The target is the ribonuclease VapC from Chloroflexota, possibly a single domain of it: MNEVILDTDILSEVLKGKDKAVYEQATAYQTAVGHLTTTTITLMEIVFGLQRRQQQEALTAVLRFVKQGKLIALPFDNRCAILAGELYAKLEGTGQRIGQANTMIAATAVVYQLPLITGNQRHYQRIAGQGYNLTMSNWRES

The starting binder is a nanobody, numbered sequentially rather than by an antibody scheme: EVQLVESGGGLVQAGGSLRLSCVASGITVIRSSLAWYRQPPGNERDWVATILSILSDQADSVKGRFTVSRDNAKNTLYLQMNSLEPEDTATYYCWDEDRKIWGQGTLVTVSS

Modelled complex:
Amino acid sequence: MNEVILDTDILSEVLKGKDKAVYEQATAYQTAVGHLTTTTITLMEIVFGLQRRQQQEALTAVLRFVKQGKLIALPFDNRCAILAGELYAKLEGTGQRIGQANTMIAATAVVYQLPLITGNQRHYQRIAGQGYNLTMSNWRES
Amino acid sequence: EVQLVESGGGLVQAGGSLRLSCVASGITVIRSSLAWYRQPPGNERDWVATILSILSDQADSVKGRFTVSRDNAKNTLYLQMNSLEPEDTATYYCWDEDRKIWGQGTLVTVSS
Repeated sequence: MNEVILDTDILSEVLKGKDKAVYEQATAYQTAVGHLTTTTITLMEIVFGLQRRQQQEALTAVLRFVKQGKLIALPFDNRCAILAGELYAKLEGTGQRIGQANTMIAATAVVYQLPLITGNQRHYQRIAGQGYNLTMSNWRES
Repeated sequence: EVQLVESGGGLVQAGGSLRLSCVASGITVIRSSLAWYRQPPGNERDWVATILSILSDQADSVKGRFTVSRDNAKNTLYLQMNSLEPEDTATYYCWDEDRKIWGQGTLVTVSS
């Protein structure tokens, strides 16, 4: 089973457990791989959402999962920063901005050479259209 | 009304095993952040294990010996306890982290 990166909308849904398709996909993945993988940008967004909603116990659980390696947040390192800067300039120059956080997440996925699981495929397709190797899929069903 | 009812405690010899159950009503265990805590005699409640959606974690003192799981069809949380030690003697509680609700507890006594 190949490792994948969970985007913010997908990881948020995994934690909520409301979408059956996302839950089943996440369960099969975690059983095969043994952990979940995301980015530090997504971790920031999850922490922000939980903190603003005053969900302190859920926040504590997420932080335990990170500490114990059950949820791995891939660092936004120098390689990611350099690529994100290049992507941001290219997308701005063509009027195709997808937002700073999304650009950073995409850069991380490209650098680590991992598929991105997201419900925002249209945003990230703009990155693939710039010639970068970014594979995407979506765990949601309607 | 939300209720958590623990069972499966008892007297067991060191090295033995027990499986604790926490039957939930008024909530759905698959969508809840649930935990096991234990209270040794004369002490505070200590965290034992947590399950949130598909993720779980255990305290270092029980890692490799205890496993938390659930049966969604029975709306039940489990704690499988293996290789029990006298230090595991405690009242074990099920906890709903989202709603701040405790079960009534089930006593586990591990004899040497």

The site is mostly helical. It includes a largely nonpolar patch around the target's Leu15, Tyr23, Leu36 and Phe65, along with charged residues such as Lys18, Glu57 and Lys70. The binder starts with CDR2 against this patch, CDR1 at Tyr23 and CDR3 at Glu57. All structures and effects described here are model predictions, unverified by experiment. Each step edits the baseline, the best design so far.

## Step 1: Positions 53 and 54

Under p.Ser53Phe and p.Ile54Val, both in CDR2, interaction with the target is predicted to be disfavoured. Ser53 hydrogen-bonds to the backbone of the target's Val14, while Ile54 nestles among its Tyr23, Ala26, Thr27, Gln30 and Leu36. The variant has no reliable placement. Phenylalanine adds bulk and lacks serine's hydroxyl, but either edit could be responsible. The baseline stays.

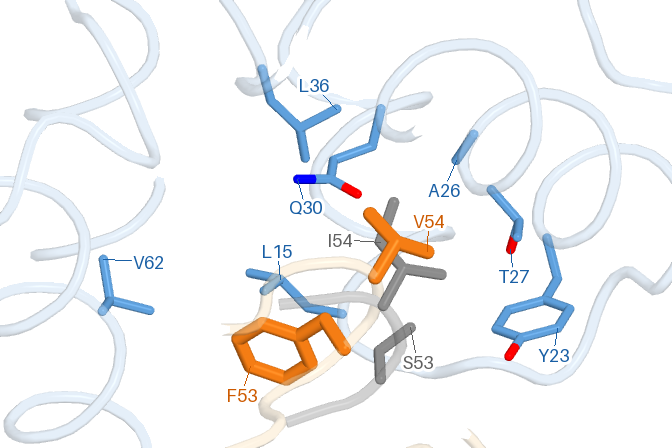
Edits p.Ser53Phe and p.Ile54Val near the target's Leu15, Tyr23 and Leu36, with old side chains gray, new ones orange and target residues blue. Throughout, dashed lines are the polar contacts of just the one model drawn; the text goes by what most predictions agree on, which may be fewer bonds.

## Step 2: Positions 55 and 57

Once p.Leu55Asn and p.Asp57Asn are made in CDR2, the binder is expected to bind more loosely. Leu55 rests on the target's Phe65, whereas Asp57 only grazes that region. The new arrangement is uncertain, though a polar amide is plausibly a poorer partner than leucine for an aromatic ring. Neither edit is kept.

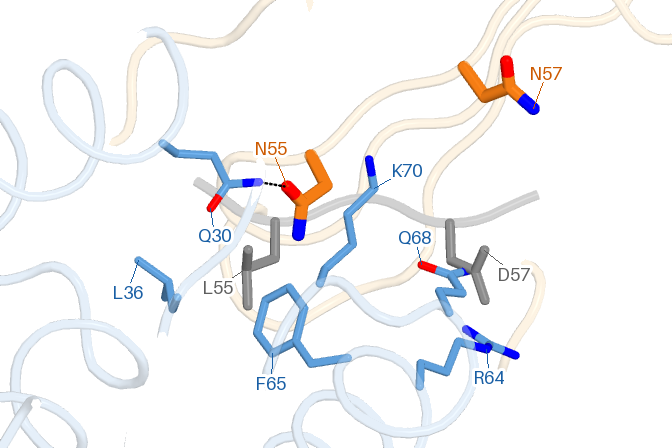
Edits p.Leu55Asn and p.Asp57Asn beside the target's Phe65 and Lys70.

## Step 3: Positions 30 and 54

What p.Ile30Phe in CDR1 and p.Ile54Leu do is reduce predicted binding. Both isoleucines touch the target's Tyr23, and their replacements leave the model unsure where the binder sits. Since both new side chains are hydrophobic, shape may be the difficulty. Both are dropped.

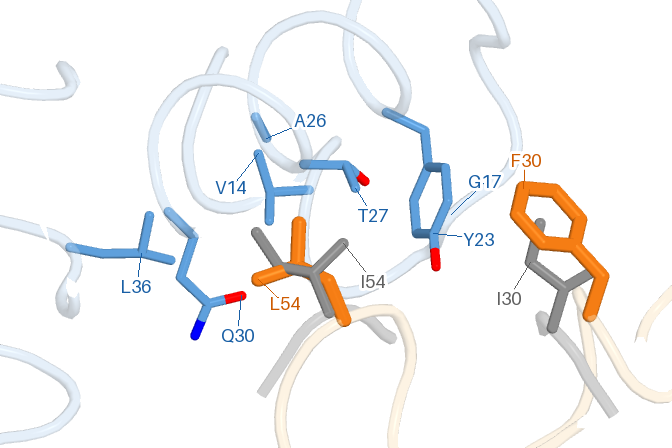
Edits p.Ile30Phe and p.Ile54Leu around the target's Tyr23.

## Step 4: Positions 30 and 54

As a result of p.Ile30Arg and p.Ile54Val, predicted affinity is gained. Arg30 keeps the contact with the target's Tyr23 and adds a hydrogen bond to its Gly17 backbone, which isoleucine's side chain cannot make. The shorter Val54 gives up the target's Val14 but retains the rest of the pocket. The binder's Asp57 also forms a salt bridge with the target's Lys70. The edits share the credit and enter the baseline.

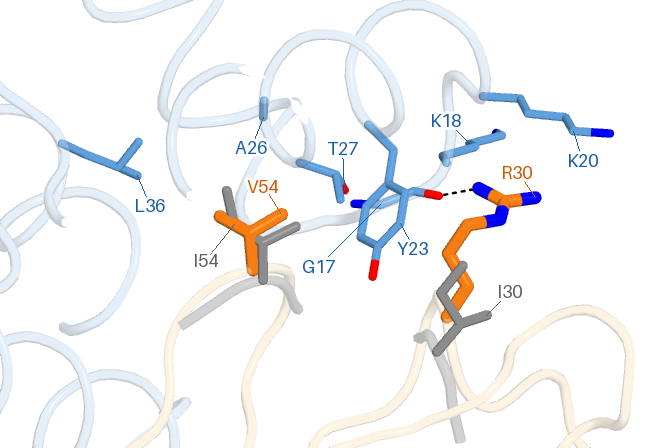
Edits p.Ile30Arg and p.Ile54Val with the target's Gly17, Tyr23 and Leu36.

## Step 5: Positions 53 and 54

Under p.Ser53Ala and p.Val54Ile, the modelled interaction is disfavoured. Ser53 bonds to the target's Val14 backbone and Val54 fills the neighbouring pocket, but the variant yields no dependable structure. Isoleucine fits that pocket in the starting design, so suspicion falls on the missing hydroxyl, without proof. The baseline is unchanged.

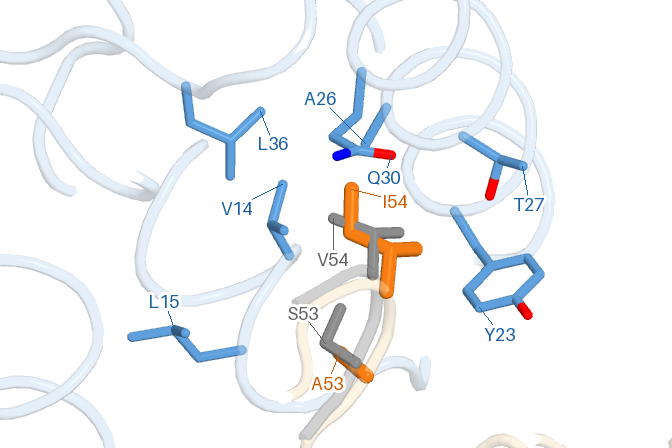
Edits p.Ser53Ala and p.Val54Ile near the target's Val14, Leu15 and Tyr23.

## Step 6: Position 31

Once p.Arg31Glu is made in CDR1, the binder is predicted to bind more tightly. Arg31 lies against the target's Gly17 and Lys18, while Glu31 touches only Lys18. The likely benefit is electrostatic, since a negative charge replaces a positive one beside a lysine. The edit is carried forward.

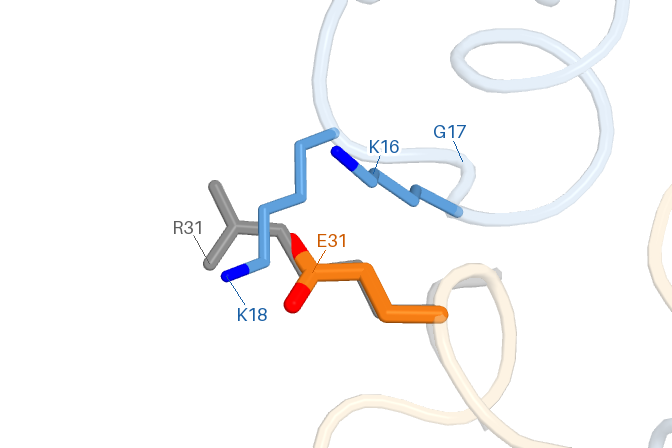
Edit p.Arg31Glu next to the target's Lys16, Gly17 and Lys18.

## Step 7: Positions 30 and 57

What p.Arg30Ile and p.Asp57Leu do is sharply reduce expected binding. Arg30 bonds to the target's Gly17, and Asp57 pairs with its Lys70 while touching Arg64 and Phe65. Hydrocarbon side chains can supply neither polar link, and no trustworthy pose emerges. The cost cannot be divided between the edits, and both are discarded.

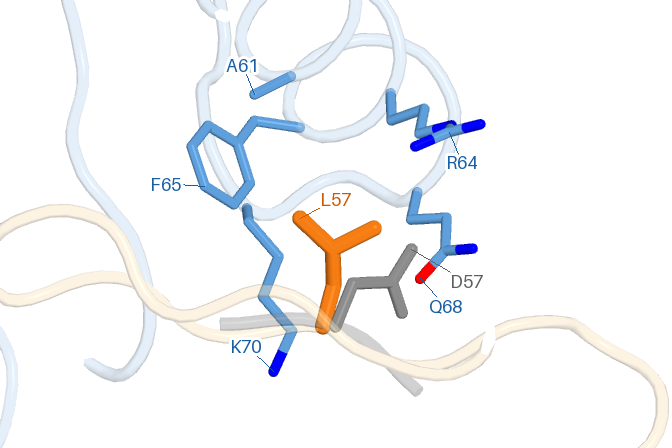
Edit p.Asp57Leu among the target's Arg64, Phe65 and Lys70.

## Step 8: Positions 54 and 56

As a result of p.Val54Pro and p.Ser56Thr in CDR2, some predicted affinity is lost. Pro54 keeps the target's Gln30 and Leu36 but leaves Tyr23, Ala26 and Thr27. The binder's Ser53 shifts toward Tyr23 and loses its bond to the target's Val14. Thr56 preserves the backbone hydrogen bond to the target's Lys70, so proline's rigid ring, perhaps reshaping the loop, is the likelier cause. The baseline holds.

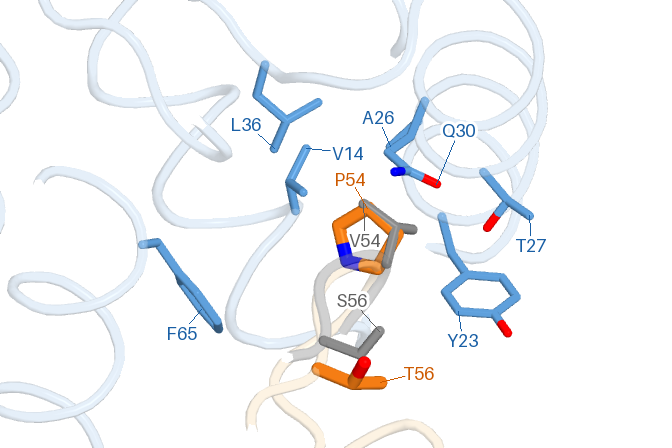
Edits p.Val54Pro and p.Ser56Thr with the target's Tyr23, Gln30 and Leu36.

## Step 9: Positions 31 and 55

Under p.Glu31Leu and p.Leu55Trp, interaction is predicted to be strongly disfavoured. Leu31 still touches the target's Lys18 but has no charge to complement it. Trp55 reaches beyond Leu36 and Phe65 to the target's Leu15, Lys70 and Leu71, yet hydrogen bonds elsewhere, to its Gln68 and Tyr23, disappear. The large ring may displace the binder, so more local contact need not mean a better fit. Neither edit stays.

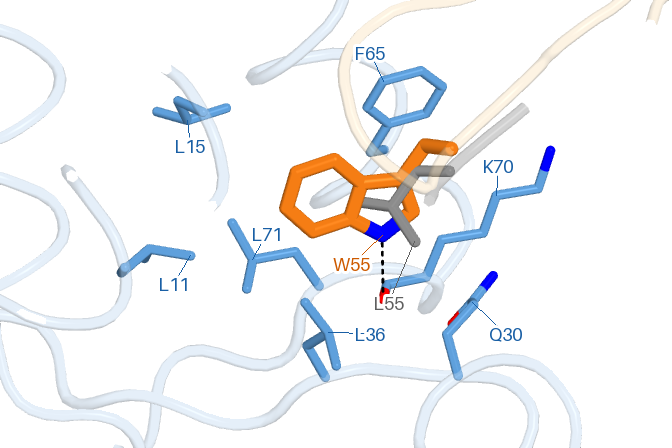
Edit p.Leu55Trp amid the target's Leu15, Leu36, Phe65 and Leu71.

## Step 10: Positions 57 and 97

Once p.Asp57Ser and the CDR3 edit p.Glu97Asp are made, the binder is expected to bind much more tightly. Ser57 keeps the target's Phe65 but surrenders Arg64 and the Lys70 salt bridge. Asp97, like Glu97, touches the target's Glu57. The target's Gln68 now bonds to the backbone of the binder's Gln58 instead of to its Lys63. A smaller residue 57 may let the loop settle, though these contacts hardly explain so large a gain. Both edits join the baseline.

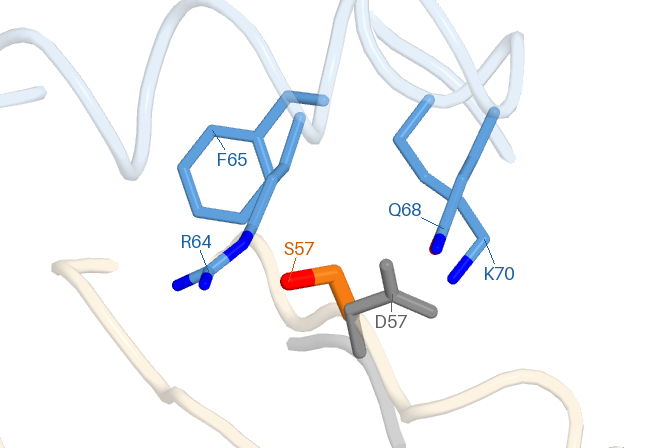
Edit p.Asp57Ser facing the target's Arg64, Phe65, Gln68 and Lys70.

## Step 11: Positions 56 and 57

What p.Ser56Thr and p.Ser57Ala do is boost modelled binding. Residue 56 keeps its backbone bond to the target's Lys70, and residue 57 stays on its Phe65. The unchanged contacts offer no explanation, although alanine's methyl group may suit the ring better than a hydroxyl does. Both are retained.

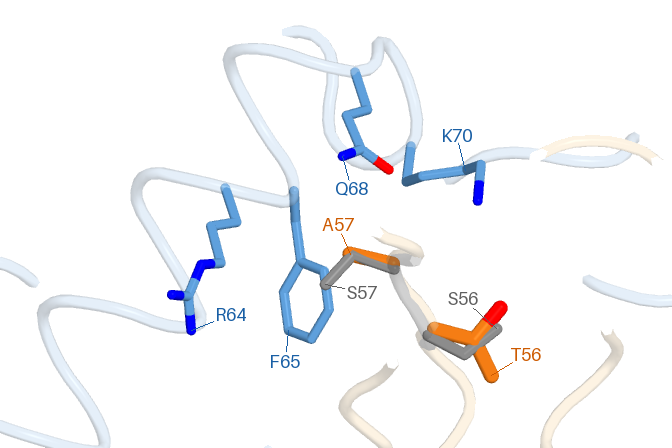
Edits p.Ser56Thr and p.Ser57Ala by the target's Phe65 and Lys70.

## Step 12: Positions 33 and 58

As a result of p.Ser33Leu in CDR1 and p.Gln58Tyr in CDR2, predicted affinity rises. Ser33 merely brushes the target's Ala61, whereas Leu33 makes a nonpolar contact with its Ala58. Tyr58 maintains the backbone bond to the target's Gln68, and Thr56 gains another hydrogen bond to its Lys70. These gains apparently outweigh changes at the target's Glu57, which loses a salt bridge with the binder's Lys100 and sits close to the similarly charged Asp97. This becomes the baseline.

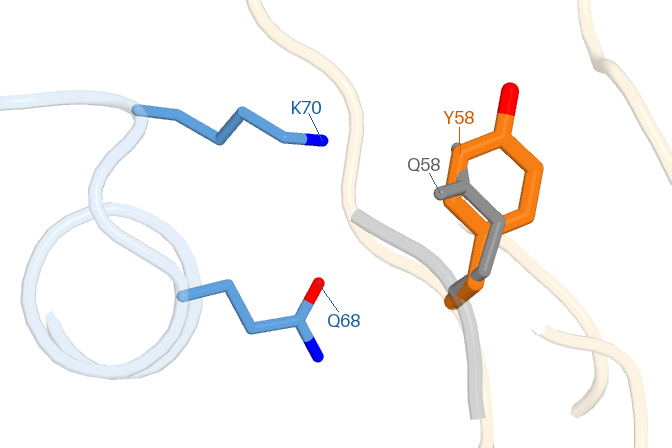
Edit p.Gln58Tyr alongside the target's Gln68 and Lys70.

## Step 13: Positions 30 and 31

Under p.Arg30Lys and p.Glu31Ser, the predicted interaction is essentially unaffected. Lys30 only skims the target's Gly17 and Tyr23, and Ser31 abandons the salt bridge that Glu31 by now makes with its Lys18. A new bond from the binder's Ser32 to the target's Lys16 backbone may compensate, although some CDR2 contacts also fade. With no clear gain, the baseline stands.

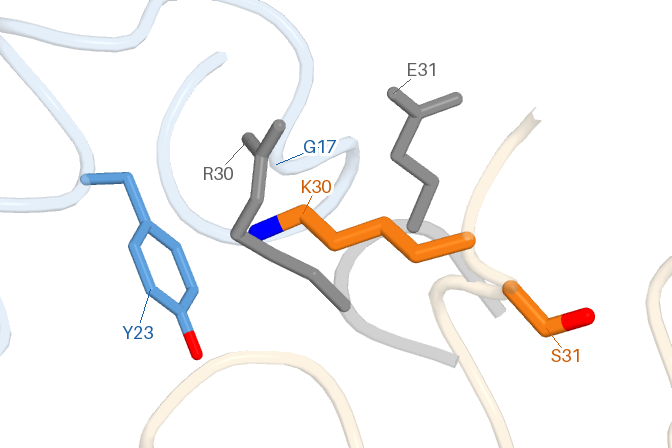
Edits p.Arg30Lys and p.Glu31Ser near the target's Gly17 and Tyr23, with the old binder laid onto the new pose.

## Step 14: Position 54

Once p.Val54Ala is made, the binder is computed to bind more loosely. Valine touches the target's Tyr23, Ala26, Thr27, Gln30 and Leu36, but alanine reaches only Ala26. This lone edit suggests that the pocket needs more than a methyl group to fill it. Val54 remains.

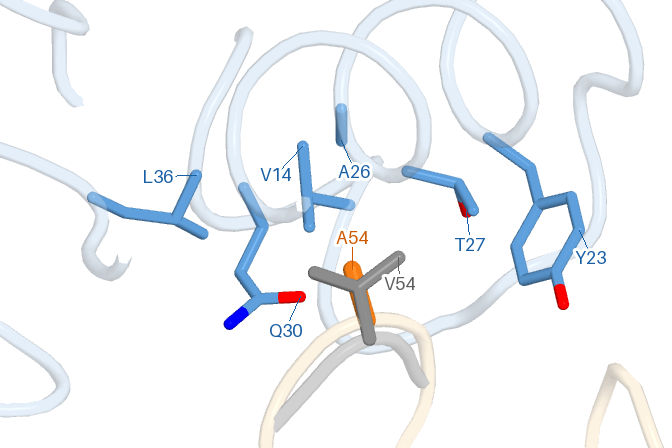
Edit p.Val54Ala among the target's Tyr23, Ala26, Thr27 and Leu36.

## Step 15: Positions 33 and 54

What p.Leu33Met and p.Val54Glu do is greatly reduce predicted binding. Met33 keeps the target's Ala58 and adds its Glu57. Glu54 hydrogen-bonds to the target's Tyr23 and Gln30 but loses Ala26 and Leu36, and the binder's Arg70 lets go of Tyr23. Putting a charge in a largely nonpolar pocket is probably costly, though methionine's part is untested. Both edits are set aside.

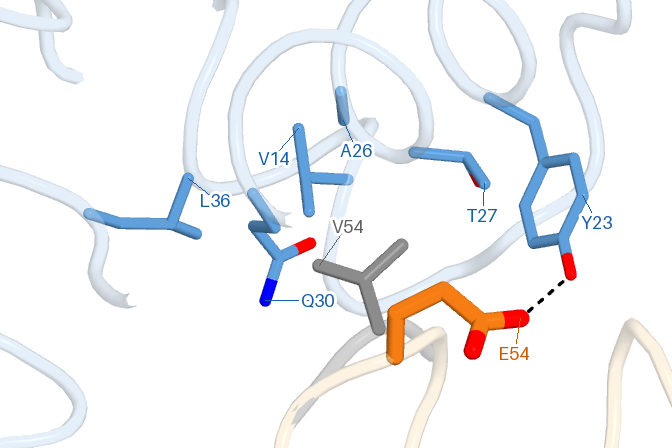
Edit p.Val54Glu with the target's Tyr23, Thr27, Gln30 and Leu36.

The best design is the one from step 12, with a confidently modelled interface and far stronger predicted binding than the start: EVQLVESGGGLVQAGGSLRLSCVASGITVRESLLAWYRQPPGNERDWVATILSVLTAYADSVKGRFTVSRDNAKNTLYLQMNSLEPEDTATYYCWDDDRKIWGQGTLVTVSS

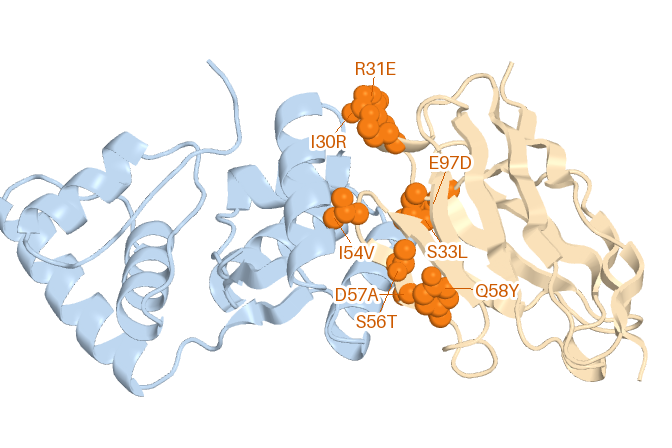
The final complex, with the target pale blue, the binder pale orange and side chains that differ from the start as orange spheres.

For this target, the predictions favour a closely fitted CDR2. That means a compact, branched hydrophobe such as valine at 54, facing the target's Tyr23 and Leu36, with Ser53 bonding to its Val14 backbone. The binder's Leu52, Leu55 and a small residue at 57 cover the target's Phe65, while the backbones of 56 and 58 bond to its Lys70 and Gln68.

Around that core, the preferred CDR1 has arginine at 30, an acid at 31 opposite the target's Lys18, and leucine at 33, although the first two can be exchanged together at little predicted cost. The framework contributes Trp47 against the target's Arg64, and Arg70 and Asn72 at its Tyr23. Asp97 belongs to the best design, but its own benefit is unproven.

The clearest things to avoid are underfilling the pocket at 54 and placing arginine at 31. On the weaker evidence of paired edits, the predictions also discourage proline or a charge at 54, losing the hydroxyl at 53, asparagine or tryptophan at 55, and leucine at 57.